# Changes to a nanobody against a TRM112-like protein

The target was the multifunctional methyltransferase subunit TRM112-like protein from Rhabditomorpha, possibly a single domain of it: MKLLTHNFLSSRFLKNVTNGYPLILRANQIANKEVEFNENFVLNMMPKLDYASLYNAAYSIGEAGNMPASLPDDWETNSSLLMELHRVMLCVEIVDGELECPDTGRKFPIKDGIPNLLVNENEV

The starting binder was a nanobody of 125 residues: QVQLVETGGGLVQTGGSLRLSCKASGRISIQYAIGWFRQAPGKERDFVAKILWSSGSTTYADSVKGRFTISRDNASNMVYLLMNNLKPEDTAVYYCAAGLDILFEEGLLDDIGYWGQGTQVTVSS

Predicted starting complex, target first:
Amino acid sequence: MKLLTHNFLSSRFLKNVTNGYPLILRANQIANKEVEFNENFVLNMMPKLDYASLYNAAYSIGEAGNMPASLPDDWETNSSLLMELHRVMLCVEIVDGELECPDTGRKFPIKDGIPNLLVNENEV
Amino acid sequence: QVQLVETGGGLVQTGGSLRLSCKASGRISIQYAIGWFRQAPGKERDFVAKILWSSGSTTYADSVKGRFTISRDNASNMVYLLMNNLKPEDTAVYYCAAGLDILFEEGLLDDIGYWGQGTQVTVSS
Repeated sequence: MKLLTHNFLSSRFLKNVTNGYPLILRANQIANKEVEFNENFVLNMMPKLDYASLYNAAYSIGEAGNMPASLPDDWETNSSLLMELHRVMLCVEIVDGELECPDTGRKFPIKDGIPNLLVNENEV
Repeated sequence: QVQLVETGGGLVQTGGSLRLSCKASGRISIQYAIGWFRQAPGKERDFVAKILWSSGSTTYADSVKGRFTISRDNASNMVYLLMNNLKPEDTAVYYCAAGLDILFEEGLLDDIGYWGQGTQVTVSS
């Protein structure tokens, strides 16, 4: 699972869940994948994501690197920051781990890099 | 645990029509979409259309909107892509995919859990 994918995941589809975001991330195995740097992808993605959630997830798994805790106003022109954001979003992969609902504690596995959010009918 | 099998590809002339079929077997979650991607030679996989498994809500790429129709048959676990007014630029391998709805549009394809083998569509001038 790319670390960027975690930013878009929620457990709001579960019954009795009102927030369900962000999911609590636990990484058992992390890989660093080589992905060609694409500045335009990073520039276009940043408005769509929750930066605080990305930073906190990266920090929690020891992959925050040089990410600032708050996004600086000049981030769009900071080439070293754009490259660091690219690394965190696309190059950091959770190969084995777990996602947990922050409201109910419902757990979902990450196996072979794929998050599995399958549920029973009675859970929705 | 979901298996996807595409059928209905082939050779067609410009302005022609094809219907692709995707048979899904196994358990499909209610938050999943089933959809179609296509890959032309030397290009990345592009989103074509999706249908949300629970609601039947459909979404199309702008390039196919008004020409392509995605539909489902829940009784048979079939998803169809009716492709009308085909153009040479529609030539690609078409893949059926199943996964969390949000993953289809955000370029998060590596995290989509289930893919078919693909079916070739060739549109001649």

All structures and outcomes here were computed, and none was measured. Residues are numbered sequentially along each chain, without an antibody numbering scheme.

The site combined the target's N-terminal region, including helical L4, T5 and F8, with a C-terminal loop running from G113 toward V124. The nanobody's CDR1 lay mainly along that loop and against target F13, while CDR3 mostly faced the N-terminal region. Each mutant was made from the running best, initially the starting binder, and compared with it.

## D110R

Introducing D110R was predicted to weaken binding greatly. In CDR3, D110 had packed against target K2 and formed a salt bridge with it. The arginine mutant could not be placed reliably on the target. A positive charge facing a lysine plausibly turned attraction into repulsion, though the extra bulk may also have mattered.

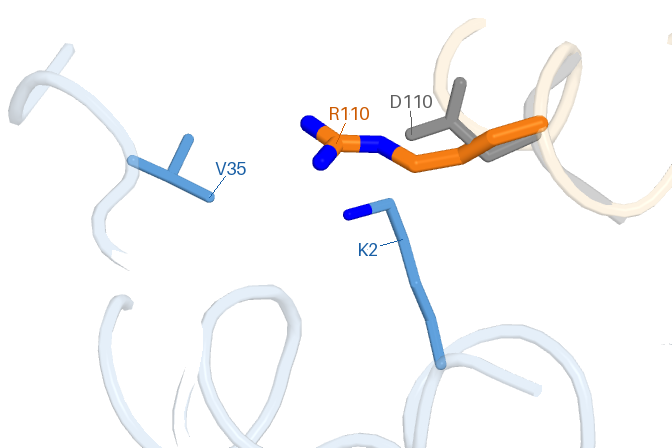
D110R laid onto the earlier pose near target K2 and V35, with the old side chain gray, the new one orange and target residues blue. Throughout, dashed lines are the polar contacts of just the one model drawn; the discussion ignores those that don't recur across predictions.

## Q31N

The model suggested that Q31N left affinity much higher than before. In CDR1, Q31 had rested on target F13 and hydrogen-bonded to the backbone of target L117. Asparagine kept these contacts and added packing on target V119, while binder S29 gained a hydrogen bond to the V119 backbone. The same amide on a shorter side chain probably let CDR1 settle more snugly. This mutant became the running best.

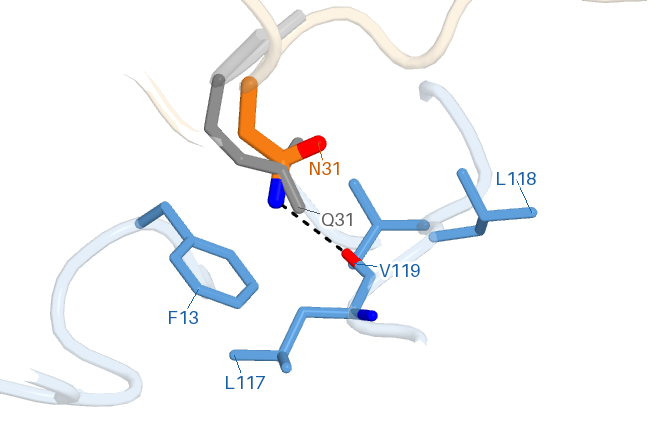
Q31N beside target F13, L117, L118 and V119.

## D111K

D111K fell far below the running best in predicted binding. CDR3's D111 had packed on target M1 and T5 and hydrogen-bonded to T5 and the K2 backbone, despite sitting near the like charge of target E93. Lysine might have complemented E93, but no dependable complex emerged. It may have been too long for the space, or repelled by target K2.

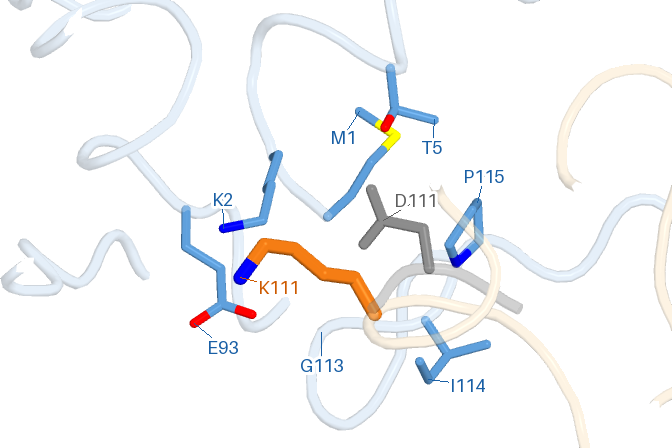
D111K laid onto the earlier pose among target M1, K2, T5 and E93.

## I34V

For I34V, the computed verdict was an improved binder. Neither isoleucine nor valine at this CDR1 position made lasting contact with the target, but nearby binder Y32 gained packing on target L117. Removing a methyl group may have adjusted the loop's seating indirectly. The running best now carried Q31N/I34V.

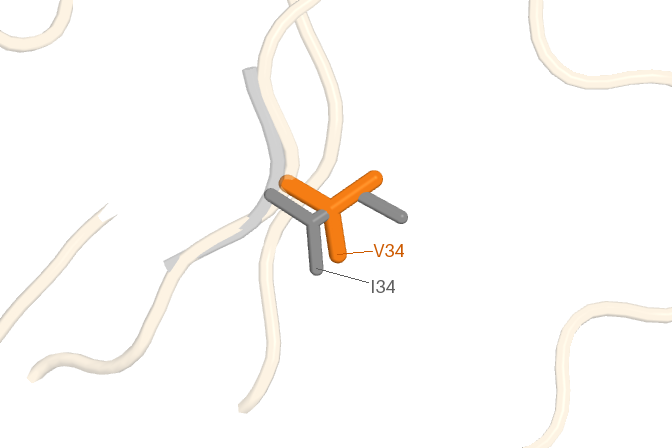
I34V, with no target residue near enough to draw.

## S29L

With S29L, predicted binding worsened sharply. Serine in CDR1 had packed on target L118 and hydrogen-bonded to the V119 backbone, and leucine kept only the packing. Binder I30 also lost target V124, and binder Y32 lost its packing and backbone hydrogen bond at target L117. A larger, nonpolar side chain apparently disturbed the fit along much of CDR1.

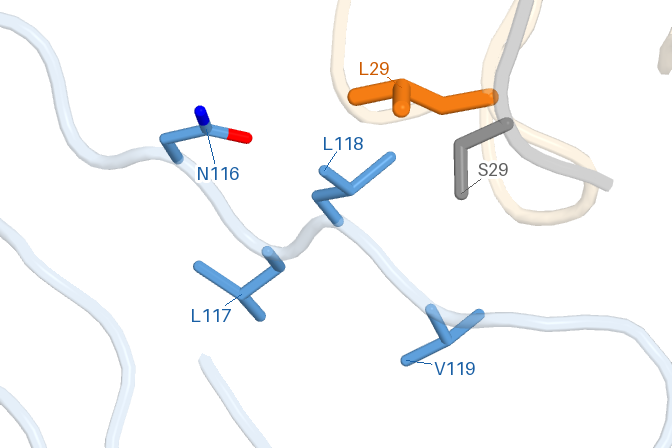
S29L against target N116, L117, L118 and V119.

## L103H

Introducing L103H was predicted to weaken binding. This CDR3 leucine had only grazed target T5 and L9, whereas histidine packed on T5 and hydrogen-bonded to it. The pose shifted, however. Binder R27, I30 and N31 gained packing on target L118, F13 and L117 respectively, while binder S29 lost its hold on target L118 and V119, and I30 left target V124. The new hydrogen bond seemed not to repay the rearrangement of CDR1.

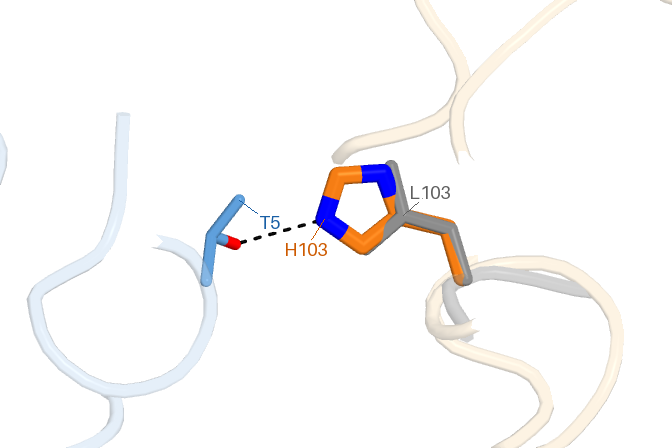
L103H at target T5, with the old binder laid onto the new pose.

## D111A

The model suggested that D111A left affinity about where it was. Alanine gave up the aspartate's contacts with target M1, K2 and T5 and packed on target P115 instead, while binder L100 gained target F13. The new packing and relief from repulsion by target E93 may have offset the lost hydrogen bonds. The aspartate was thus dispensable in the model, though the running best retained it.

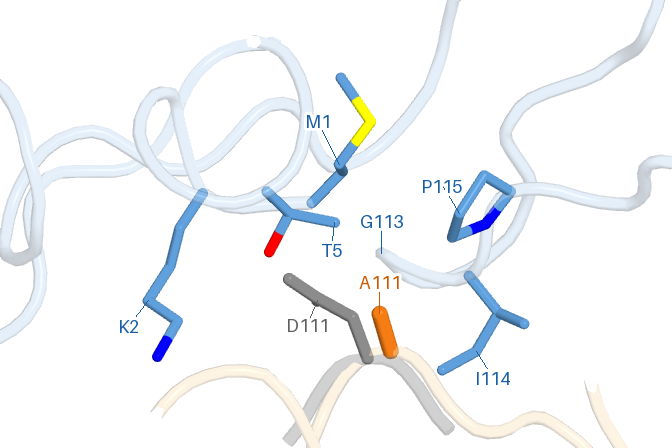
D111A among target M1, K2, T5 and P115.

## L108V

L108V underperformed the running best by a wide margin in the predictions. CDR3's L108 had packed against L4, T5 and F8 on the target's helix. Valine still met T5 and F8 but no longer reached L4. Both side chains are hydrophobic, so leucine's length and shape probably mattered for covering this patch.

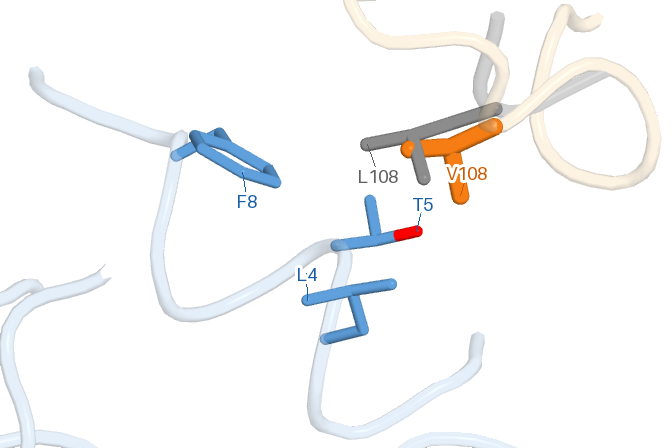
L108V facing target L4, T5 and F8.

## D111W

For D111W, the computed verdict was a severely impaired binder. Where aspartate had nestled against target M1, K2 and T5, tryptophan yielded no trustworthy pose. With alanine tolerated and lysine not, limited room was a likelier explanation than loss of the negative charge.

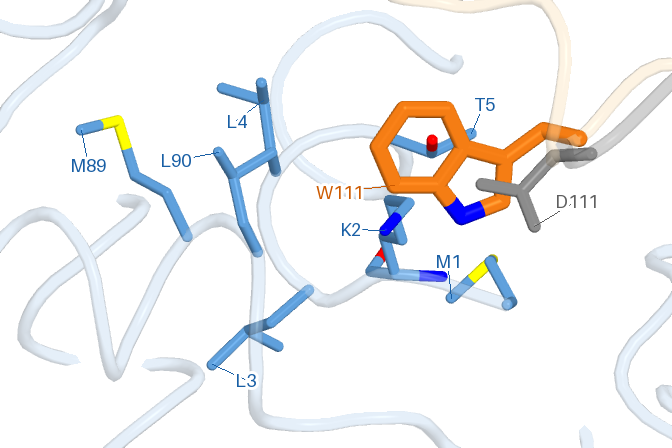
D111W laid onto the earlier pose near target M1 through T5, M89 and L90.

## N31M

With N31M, predicted binding dropped steeply. Methionine kept the packing on target F13 but lost target V119 and the hydrogen bond to the L117 backbone. Binder S29 switched its hydrogen bond from target V119 to L117, and binder Y32 lost its L117 contacts. New packing of binder I30 on target V119 and binder L103 on target T5 did not compensate. Taken with the glutamine result, this suggested that position 31 suited a side chain both short and polar.

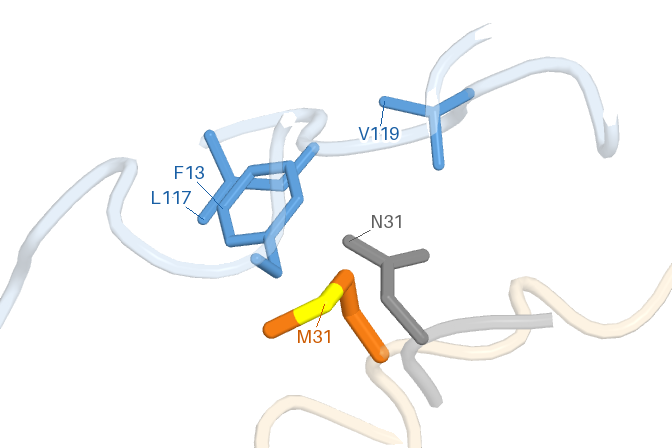
N31M beside target F13, L117 and V119.

## I102W

Introducing I102W was predicted to weaken binding substantially. In the running best, CDR3's I102 only brushed target F8 and L9. Tryptophan packed on F8, and binder L100 gained target L9. Yet binder N31 lost target V119, and binder Y32 lost its packing and hydrogen bond at target L117. The large ring may have gained local contact by pushing CDR1 out of place.

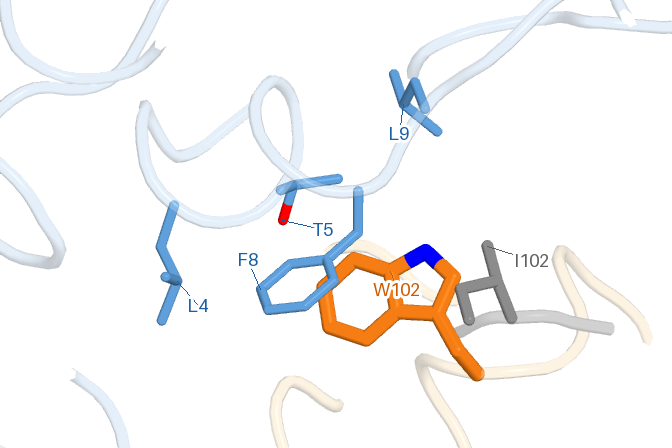
I102W near target L4, T5, F8 and L9.

## G113L

The model suggested that the binder change G113L left affinity far lower than before. This CDR3 glycine had hardly met target I114, while leucine packed on target I114 and L118. Binder D111 gained target P115 and moved away from target E93, but lost its hydrogen bond to the target's K2 backbone. Glycine allows close approach and unusual backbone angles, and losing either could have outweighed the added packing.

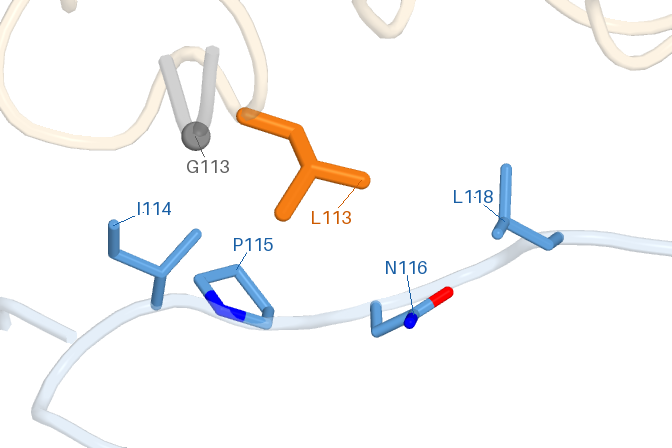
Binder G113L beside target I114, P115, N116 and L118.

## L109S

L109S outperformed the running best in predicted binding. Neither residue at this CDR3 position held a steady contact with the target, and the contacts did not explain the gain. The change was carried forward, giving a running best of Q31N/I34V/L109S.

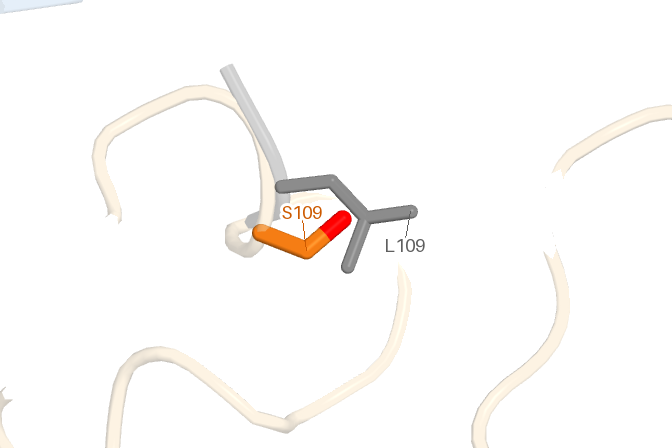
L109S, with no target residue within drawing range.

## D111W with L109S in place

For D111W on this background, the computed verdict was again a greatly impaired binder. Aspartate had still been contacting target M1, K2 and T5, and tryptophan again left the complex without a reliable pose. The nearby serine evidently did not make room for the ring.

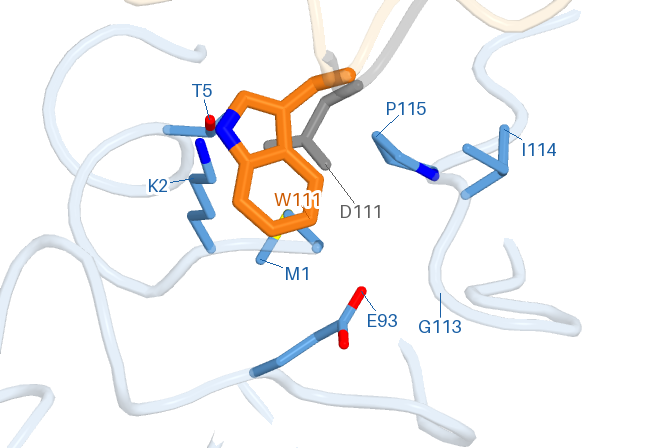
D111W laid onto the earlier pose among target M1, K2, T5, E93 and P115.

## Y114P

With binder Y114P, predicted binding worsened greatly. The tyrosine at the end of CDR3 had lightly touched target N116 and L118, and proline made no persistent contact. So small a loss hardly accounted for the outcome. Proline restricts the backbone and lacks an amide hydrogen, so it may have distorted the base of the loop.

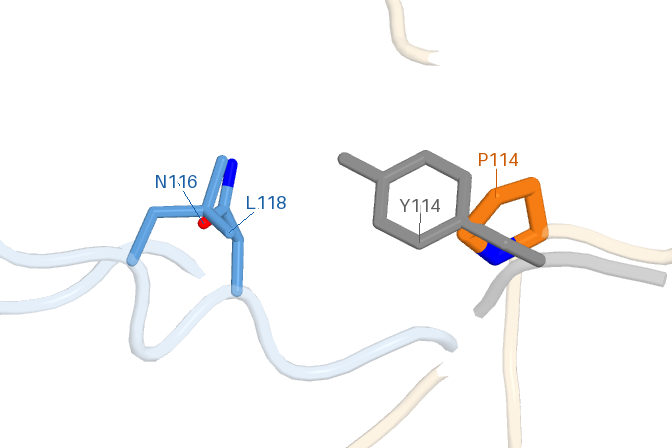
Binder Y114P near target N116 and L118.

## G113H

Introducing G113H into the binder was predicted to weaken binding markedly. Histidine packed on target I114, which glycine had only skimmed. Meanwhile, binder Y32 lost its contacts with target L117, and binder D110 stopped packing on target K2. Leucine and histidine differ chemically yet fared similarly, suggesting that glycine's small size or flexibility was what counted.

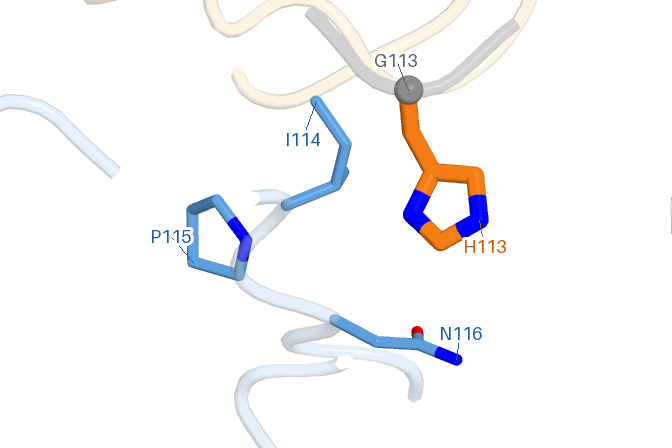
Binder G113H beside target I114, P115 and N116.

## L100V

The model suggested that L100V left affinity essentially unchanged. Valine packed on target L117 as the CDR3 leucine had, although binder D110 lost its packing on target K2. Unlike position 108, this one apparently kept its partner within reach of a shorter hydrophobic side chain. The running best kept leucine.

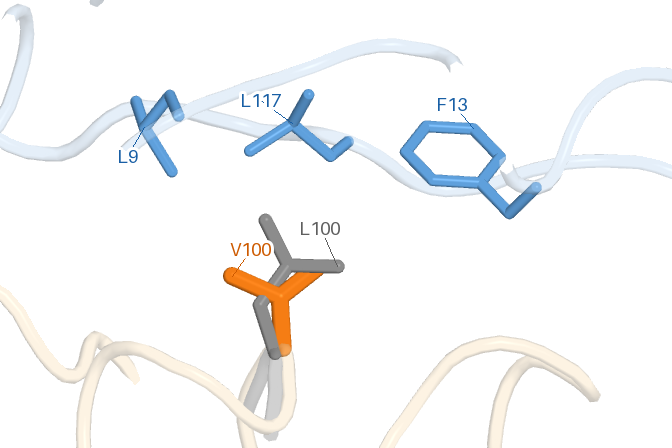
L100V near target L9, F13 and L117.

## I112F

I112F trailed far behind the running best in predicted binding. Both isoleucine and phenylalanine at this CDR3 position made only marginal contact with target I114. Binder D110 lost its packing on target K2, but L100V had tolerated that same loss, so the contacts left the result unexplained. The ring may have fitted poorly within the binder itself.

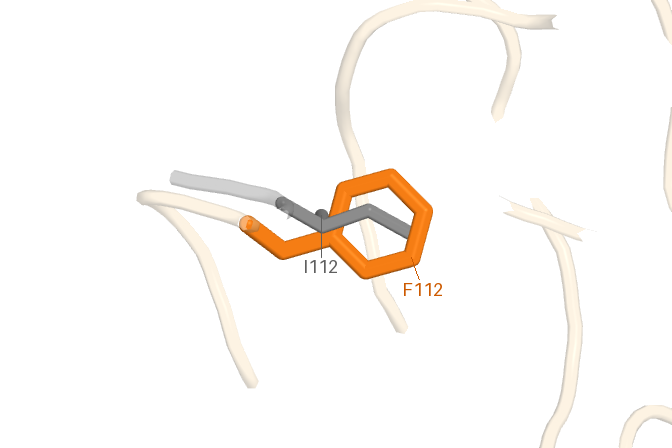
I112F, with no target residue close enough to show.

## The final design

The best design carried Q31N/I34V/L109S. It had a confidently modelled interface and was predicted to bind far better than the starting nanobody.

Its sequence was: QVQLVETGGGLVQTGGSLRLSCKASGRISINYAVGWFRQAPGKERDFVAKILWSSGSTTYADSVKGRFTISRDNASNMVYLLMNNLKPEDTAVYYCAAGLDILFEEGLSDDIGYWGQGTQVTVSS

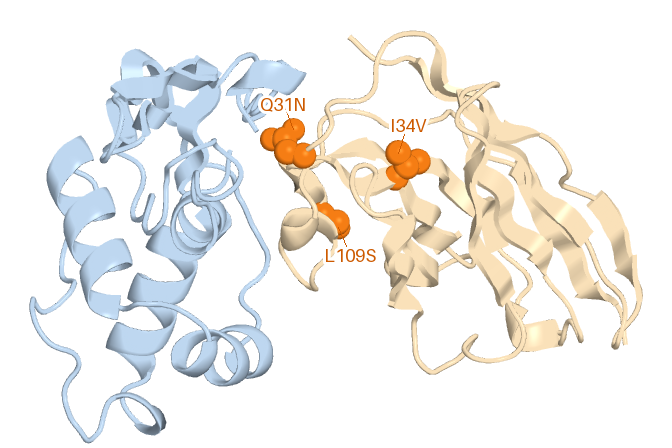
The final complex, with the target pale blue, the binder pale orange and the side chains that differ from the start as orange spheres.

## What the target wants from a binder

The predictions favored a CDR1 fitted closely to the target's C-terminal loop. Binder R27, S29, N31 and Y32 hydrogen-bonded to the backbone at target L117 and V119, with packing from this stretch on target F13, L117, L118, V119 and V124. Small polar side chains suited binder positions 29 and 31, with serine preferred to leucine at the first and asparagine to glutamine or methionine at the second.

In CDR3, the predictions favored leucine at 108 to span target L4, T5 and F8, and either leucine or valine at 100 against target L117. They preferred aspartate to arginine at 110, opposite target K2, and a small residue, aspartate or alanine, at 111. Away from direct contact, valine at 34 and serine at 109 helped.

The predictions argued against lysine or tryptophan at binder position 111, proline at 114, and added bulk at 102, 112 or the glycine at 113. They also disfavored histidine at 103. New local contacts repeatedly came with weaker predicted binding when the existing fit, especially along CDR1, was disturbed.